Reading a nanobody interface on a nitrite reductase subunit

The surface this binder covers is a patch of strands carrying aliphatic and aromatic side chains, bordered by loops that supply acidic residues, histidines and more aromatic rings. It belongs to the small subunit of assimilatory nitrite reductase [NAD(P)H] from Planctomycetota, and the binder is a nanobody of 118 residues. All structures and outcomes here are model predictions, untested by experiment.

Target sequence: MAEFVTVAKVGDIPPGQGQAFNVSGRMAAVFHNADGTYQAIDDFCPHMGASLAGGYVEDGVVMCPWHAWGFQLCDGAWIDNPKVKVDCFDVRVEGDQIQVRVNAKEE

Starting binder sequence: QVQLVESGGGLVQAGGSLRLSCAASGSTSSIGTMGWYRQAPGKQRDFLAVIFGTGLTMYADSVKGRFTISRDNAKNTAYLQMNSLKVEDTAVYYCAAILADDLDLDYWGQGTQVTVSS

Numbering runs sequentially along each chain, not by an antibody scheme. Every mutation is in the binder, and each trial is built on and compared with the incumbent, the best design up to that point.

Binder T33 in CDR1 hydrogen-bonds to target D80, while L56 in CDR2 lies against target E58, D59 and V61. Is T to R at position 33, with L to R at position 56, expected to increase affinity? No; a large decrease is expected. The model cannot place this binder reliably. Arginine seems a natural partner for acidic residues, but its length may disrupt a close fit at either site.

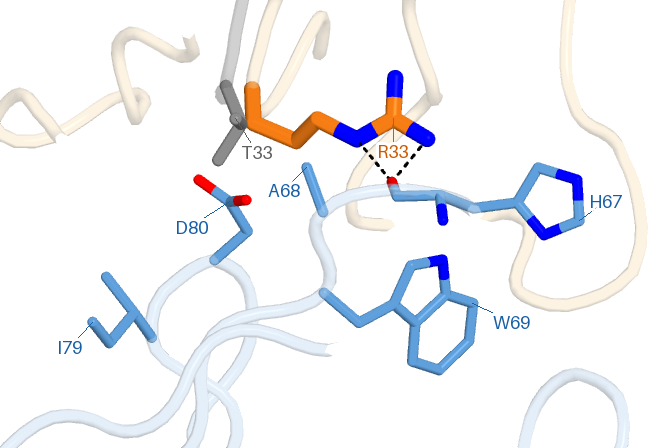
T to R at position 33 near target H67, A68, W69, I79 and D80, with the old side chain gray, the new one orange and target residues blue. Dashes in these pictures mark polar contacts in a single prediction; the discussion ignores those that don't recur across predictions.

Binder F52 in CDR2 rests on target V61, M63, G70 and I79. Before F to L at position 52 goes on an order sheet, is it predicted to hurt binding? Yes, predicted binding suffers greatly, and no dependable complex emerges. Leucine is also hydrophobic, so the site probably needs the reach and flat face of a ring.

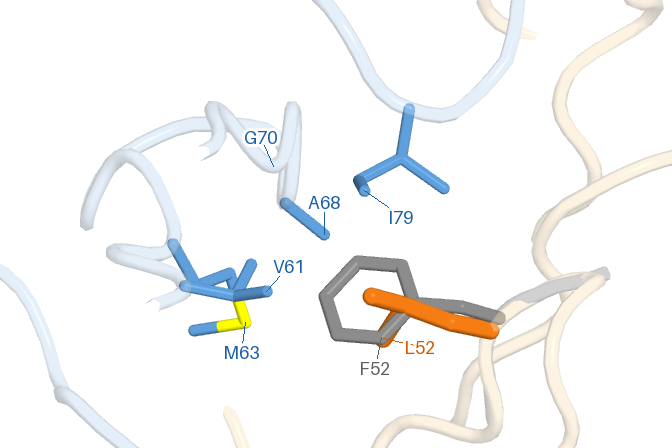
F to L at position 52, with target V61, M63, A68, G70 and I79.

In CDR2, binder T54 touches target I79, and L56 meets E58, D59 and V61. In CDR3, binder I98 contacts target A68, W69 and W78. How should a variant with T to P at position 54, L to V at position 56 and I to P at position 98 rank in predicted binding? Below the incumbent, with its placement uncertain. Proline restricts the backbone and valine shortens a contacting side chain, but no single mutation can be blamed.

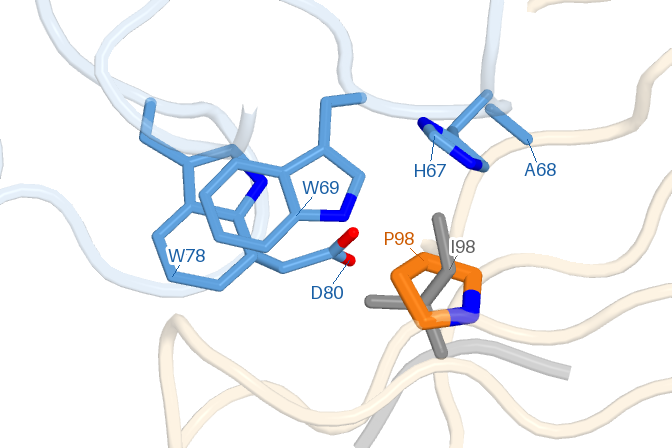
I to P at position 98, with target H67, A68, W69, W78 and D80.

Binder G53 in CDR2 grazes target D80, its neighbour M58 spans target Y56, E58, V61 and M63, and L103 in CDR3 leans on target W69 and W78. Are G to A at position 53, M to R at position 58 and L to V at position 103 expected to increase affinity? No; a steep decrease is expected, and the binding geometry is unresolved. Putting a charge on a largely hydrophobic patch is a plausible cause, though either of the other mutations may contribute.

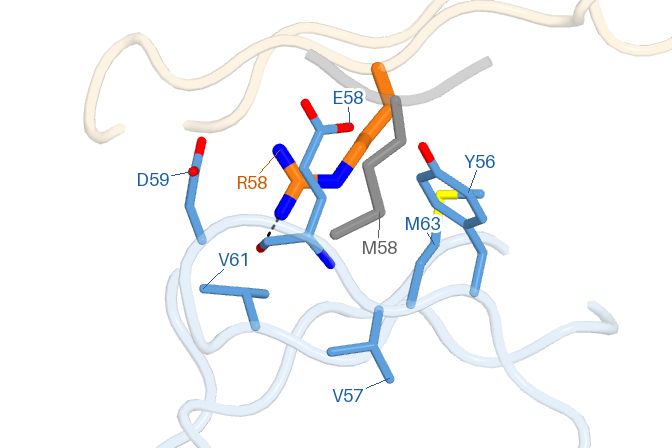
M to R at position 58, with target Y56, E58, V61 and M63.

In CDR3, binder A100 touches target D80, and D106 hydrogen-bonds to target H67. Are A to S at position 100 and D to E at position 106 predicted to hurt binding? No, they are essentially neutral in the model. S100 stays against D80 and adds a backbone hydrogen bond with target N81, while E106 touches H67 without the hydrogen bond. These changes may offset each other, or both may be minor.

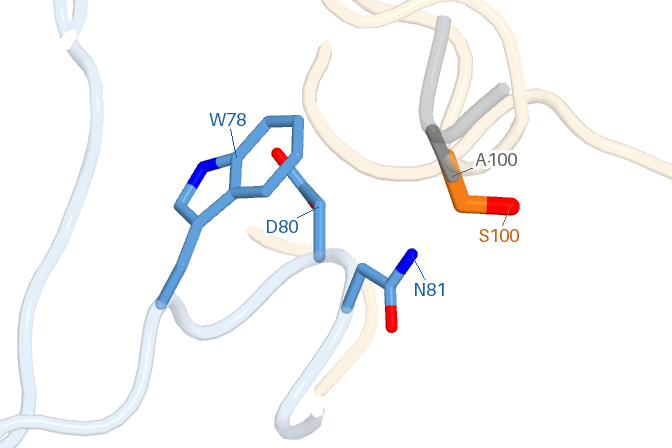
A to S at position 100, with target W78, D80 and N81.

Binder F52 sits on target V61, M63, G70 and I79, and L103 on target W69 and W78. Where should F to Y at position 52, with L to P at position 103, rank in predicted binding? Above the incumbent, and both mutations are carried forward. Y52 hydrogen-bonds to the backbone of target A68 and contacts A68, G70 and I79, while P103 still meets both tryptophans. Binder G53 and D61 gain backbone hydrogen bonds with target D80 and Y56, respectively. Binder V50 shifts from M63 to A68, I98 leaves W69, and D106 loosens from H67. The hydroxyl may anchor the ring and proline may stiffen CDR3, but their effects are not separated.

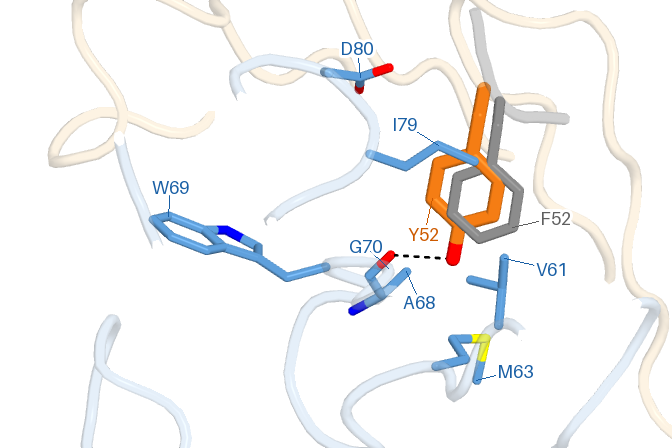
F to Y at position 52, with target V61, M63, A68, G70 and I79.

Binder Y59 in CDR2 only brushes target Y56, and D106 now just skims target H47 and H67. Is Y to N at position 59, with D to L at position 106, expected to increase affinity? No; a decrease is expected. N59 remains marginal, while L106 settles against H67. The added contact may not repay the loss of an acid near the histidines or of the ring at position 59.

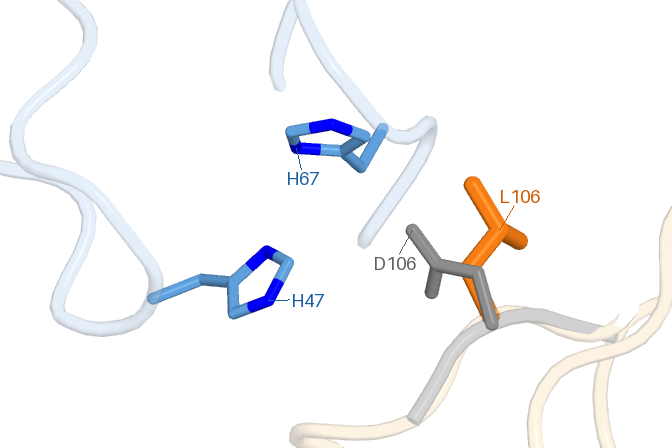
D to L at position 106, with target H47 and H67.

Binder I98 now rests on target W78. Is I to P at position 98, on its own, predicted to hurt binding? No, the computed effect is about neutral, and the incumbent stays. P98 contacts target W69 instead, and binder G53 loses its backbone hydrogen bond with target D80. Proline appears tolerable here, trading one tryptophan for the other.

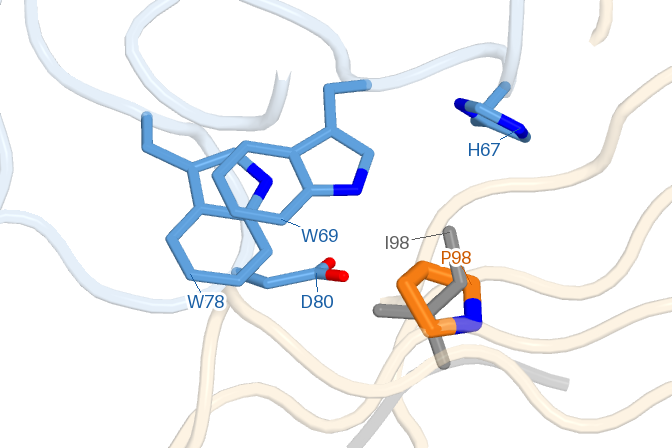
I to P at position 98, with target H67, W69, W78 and D80.

Binder D106 has only glancing contact with target H47 and H67. How should D to A at position 106 rank in predicted binding? Far below the incumbent. A106 makes no lasting contact with the target. So little contact is lost that it cannot explain the drop; the carboxylate may attract the histidines from a distance or help shape CDR3.

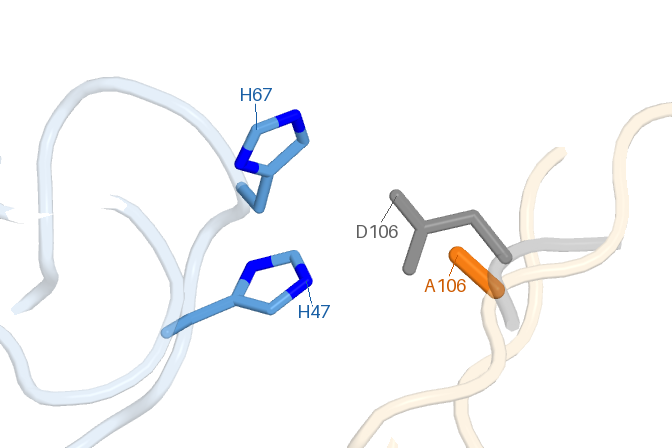
D to A at position 106, with target H47 and H67.

Binder I98 contacts target W78, while D106 lies at the edge of target H47 and H67. Are I to V at position 98 and D to H at position 106 expected to increase affinity? No; a decrease is expected. V98 reaches both W69 and W78, and H106 touches H67, so the contacts do not account for the result. Removing the acid is again a suspect, although valine may share the blame.

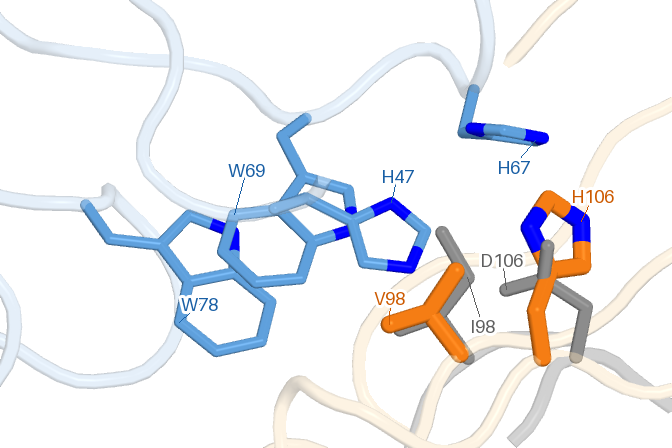
I to V at position 98 and D to H at position 106, with target H47, H67, W69 and W78.

Binder P103 lies against target W69 and W78, and D106 grazes target H47 and H67. Would P to A at position 103, with D to E at position 106, hurt predicted binding? No, it is essentially unchanged, and neither is kept. A103 retains W69 and forms a backbone hydrogen bond with H47, E106 touches H67, and binder I98 regains W69. Glutamate is the only replacement tried at 106 that appears in variants holding level, suggesting that the charge matters more than the length.

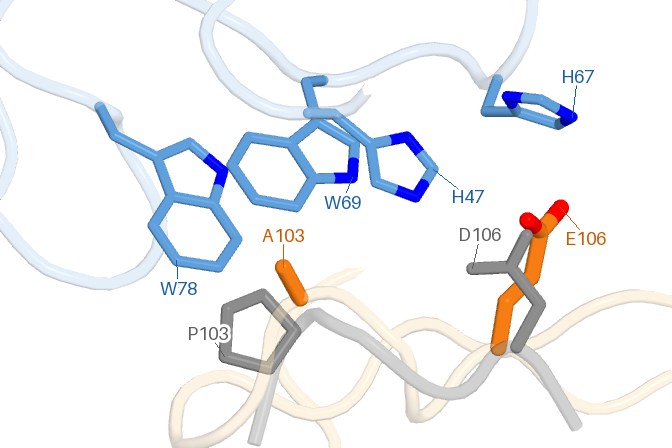
P to A at position 103 and D to E at position 106, with target H47, H67, W69 and W78.

Binder M58 covers target Y56, E58, V61 and M63, Y59 brushes target Y56, and I98 meets target W78. How should M to F at position 58, Y to F at position 59 and I to P at position 98 rank in predicted binding? Above the incumbent, and all three are carried forward. F58 keeps the methionine's partners and adds V57, F59 stays peripheral, and P98 touches W69 and W78. In the binder's framework, Y37 gains a hydrogen bond to the backbone of target H67, and F47 reaches A68. Binder D106 now hydrogen-bonds to H47, though Y52 loses its packing against A68 and G53 its bond with D80. Since P98 alone is neutral, the broad ring at 58 is a plausible source of the gain, but no variant isolates it.

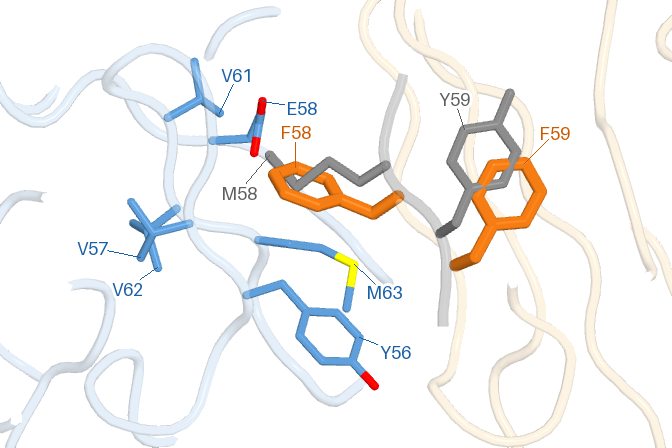
M to F at position 58 and Y to F at position 59, with target Y56, V57, E58, V61 and M63.

Binder L99 in CDR3 makes only faint contact with target W78. Is L to D at position 99 expected to increase affinity? Yes, an increase is expected, and this variant becomes the incumbent. D99 is just as remote from W78, so contacts offer no explanation. Aspartate may suit an exposed position or favor a useful loop shape.

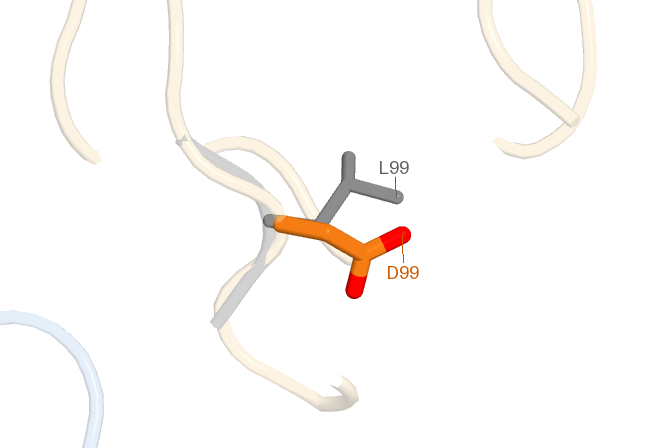
L to D at position 99, with no target residue close enough to be drawn.

Binder Y52 hydrogen-bonds to the backbone of target A68 and lies on G70 and I79. Is Y to W at position 52 predicted to hurt binding? Yes, the modelled loss is severe. W52 keeps those interactions and adds V61 and M63, but binder L56 loses target E58, and F58 loses V57 and V61. The larger ring seems to crowd its CDR2 neighbours away from the target.

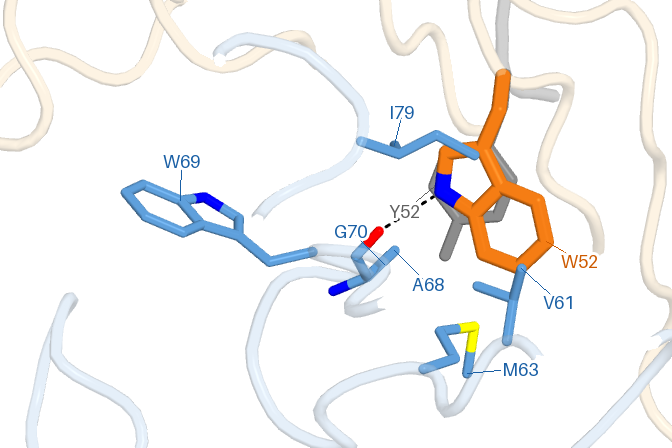
Y to W at position 52, with target V61, M63, A68, G70 and I79.

Binder L56 contacts target E58, D59 and V61, while D99 skims target W78. Where should L to R at position 56, with D to G at position 99, rank in predicted binding? Far below the incumbent. R56 keeps V61 and hydrogen-bonds to the backbone of E58, with no salt bridge, and G99 only grazes the tryptophans. Binder F47 and Y52 gain contacts, but Y37 loses its bond to target H67, D61 its packing against Y56, and P98 its contact with W78. Arginine may fit less well than leucine, or glycine may loosen CDR3.

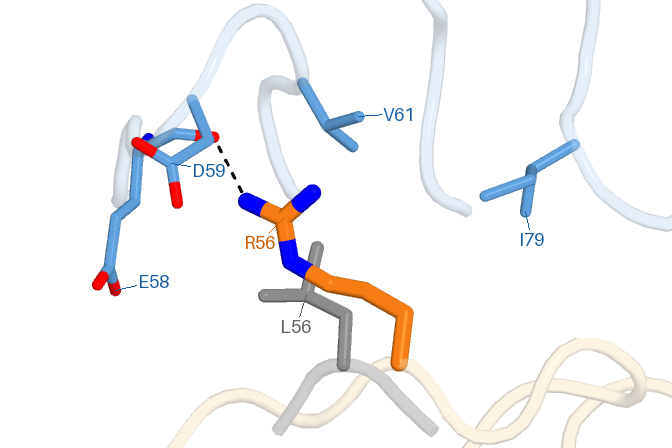
L to R at position 56, with target E58, D59, V61 and I79.

Binder Y52 bonds to the backbone of target A68 and touches G70 and I79, while P103 rests on target W78. Are Y to G at position 52 and P to Y at position 103 expected to increase affinity? No; a large decrease is expected, and the model finds no convincing placement. Glycine removes a ring that appears central, and tyrosine may be too bulky beside the tryptophans.

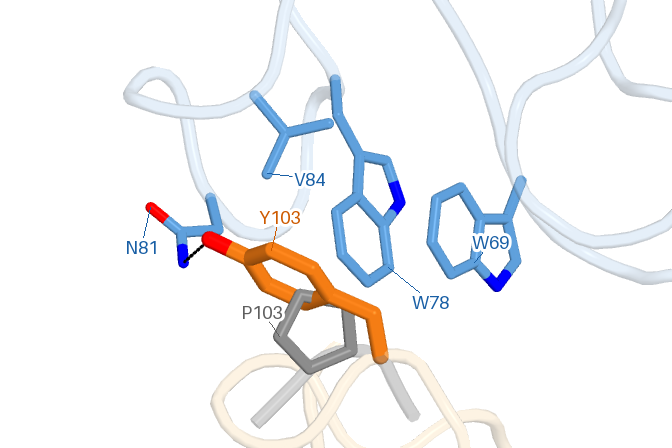
P to Y at position 103, with target W69, W78, N81 and V84.

The best design overall is the one that introduces D99. It carries Y52, F58, F59, P98, D99 and P103, has a confidently modelled interface, and ranks far above the start in predicted binding.

Final binder sequence: QVQLVESGGGLVQAGGSLRLSCAASGSTSSIGTMGWYRQAPGKQRDFLAVIYGTGLTFFADSVKGRFTISRDNAKNTAYLQMNSLKVEDTAVYYCAAPDADDPDLDYWGQGTQVTVSS

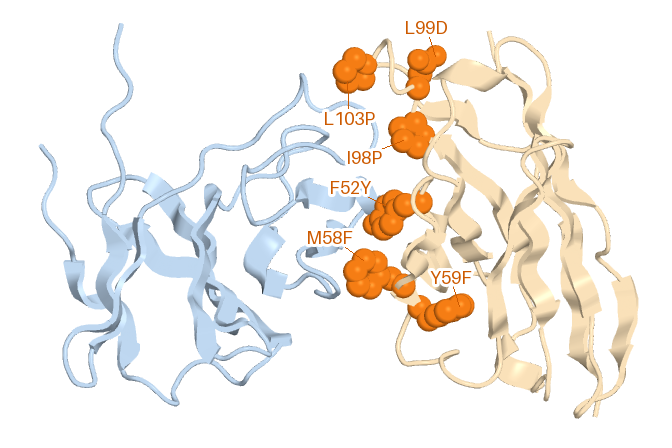
The whole final complex, with the target pale blue, the binder pale orange and side chains that differ from the start as orange spheres.

The predictions favor a binder whose CDR2 covers the target's hydrophobic strands. Position 52 needs a single aromatic ring, with tyrosine able to bond to the backbone of target A68; both leucine and tryptophan fare much worse. The best design sets F58 across target Y56, V61 and M63, with L56 alongside. In CDR3, compact residues such as proline at 98 and 103 suit target W69 and W78.

Around that core, the predictions favor an acid at binder position 106 near target H47 and H67, and aspartate over leucine at 99. The best design also holds hydrogen bonds from binder T33 to target D80, Y37 to the H67 backbone, and D61 to Y56. They argue against resizing the ring at 52, removing the charge at 106, or adding arginine simply because the target has acidic residues nearby: every variant with arginine at 33, 56 or 58 ranks far lower, though always alongside other mutations.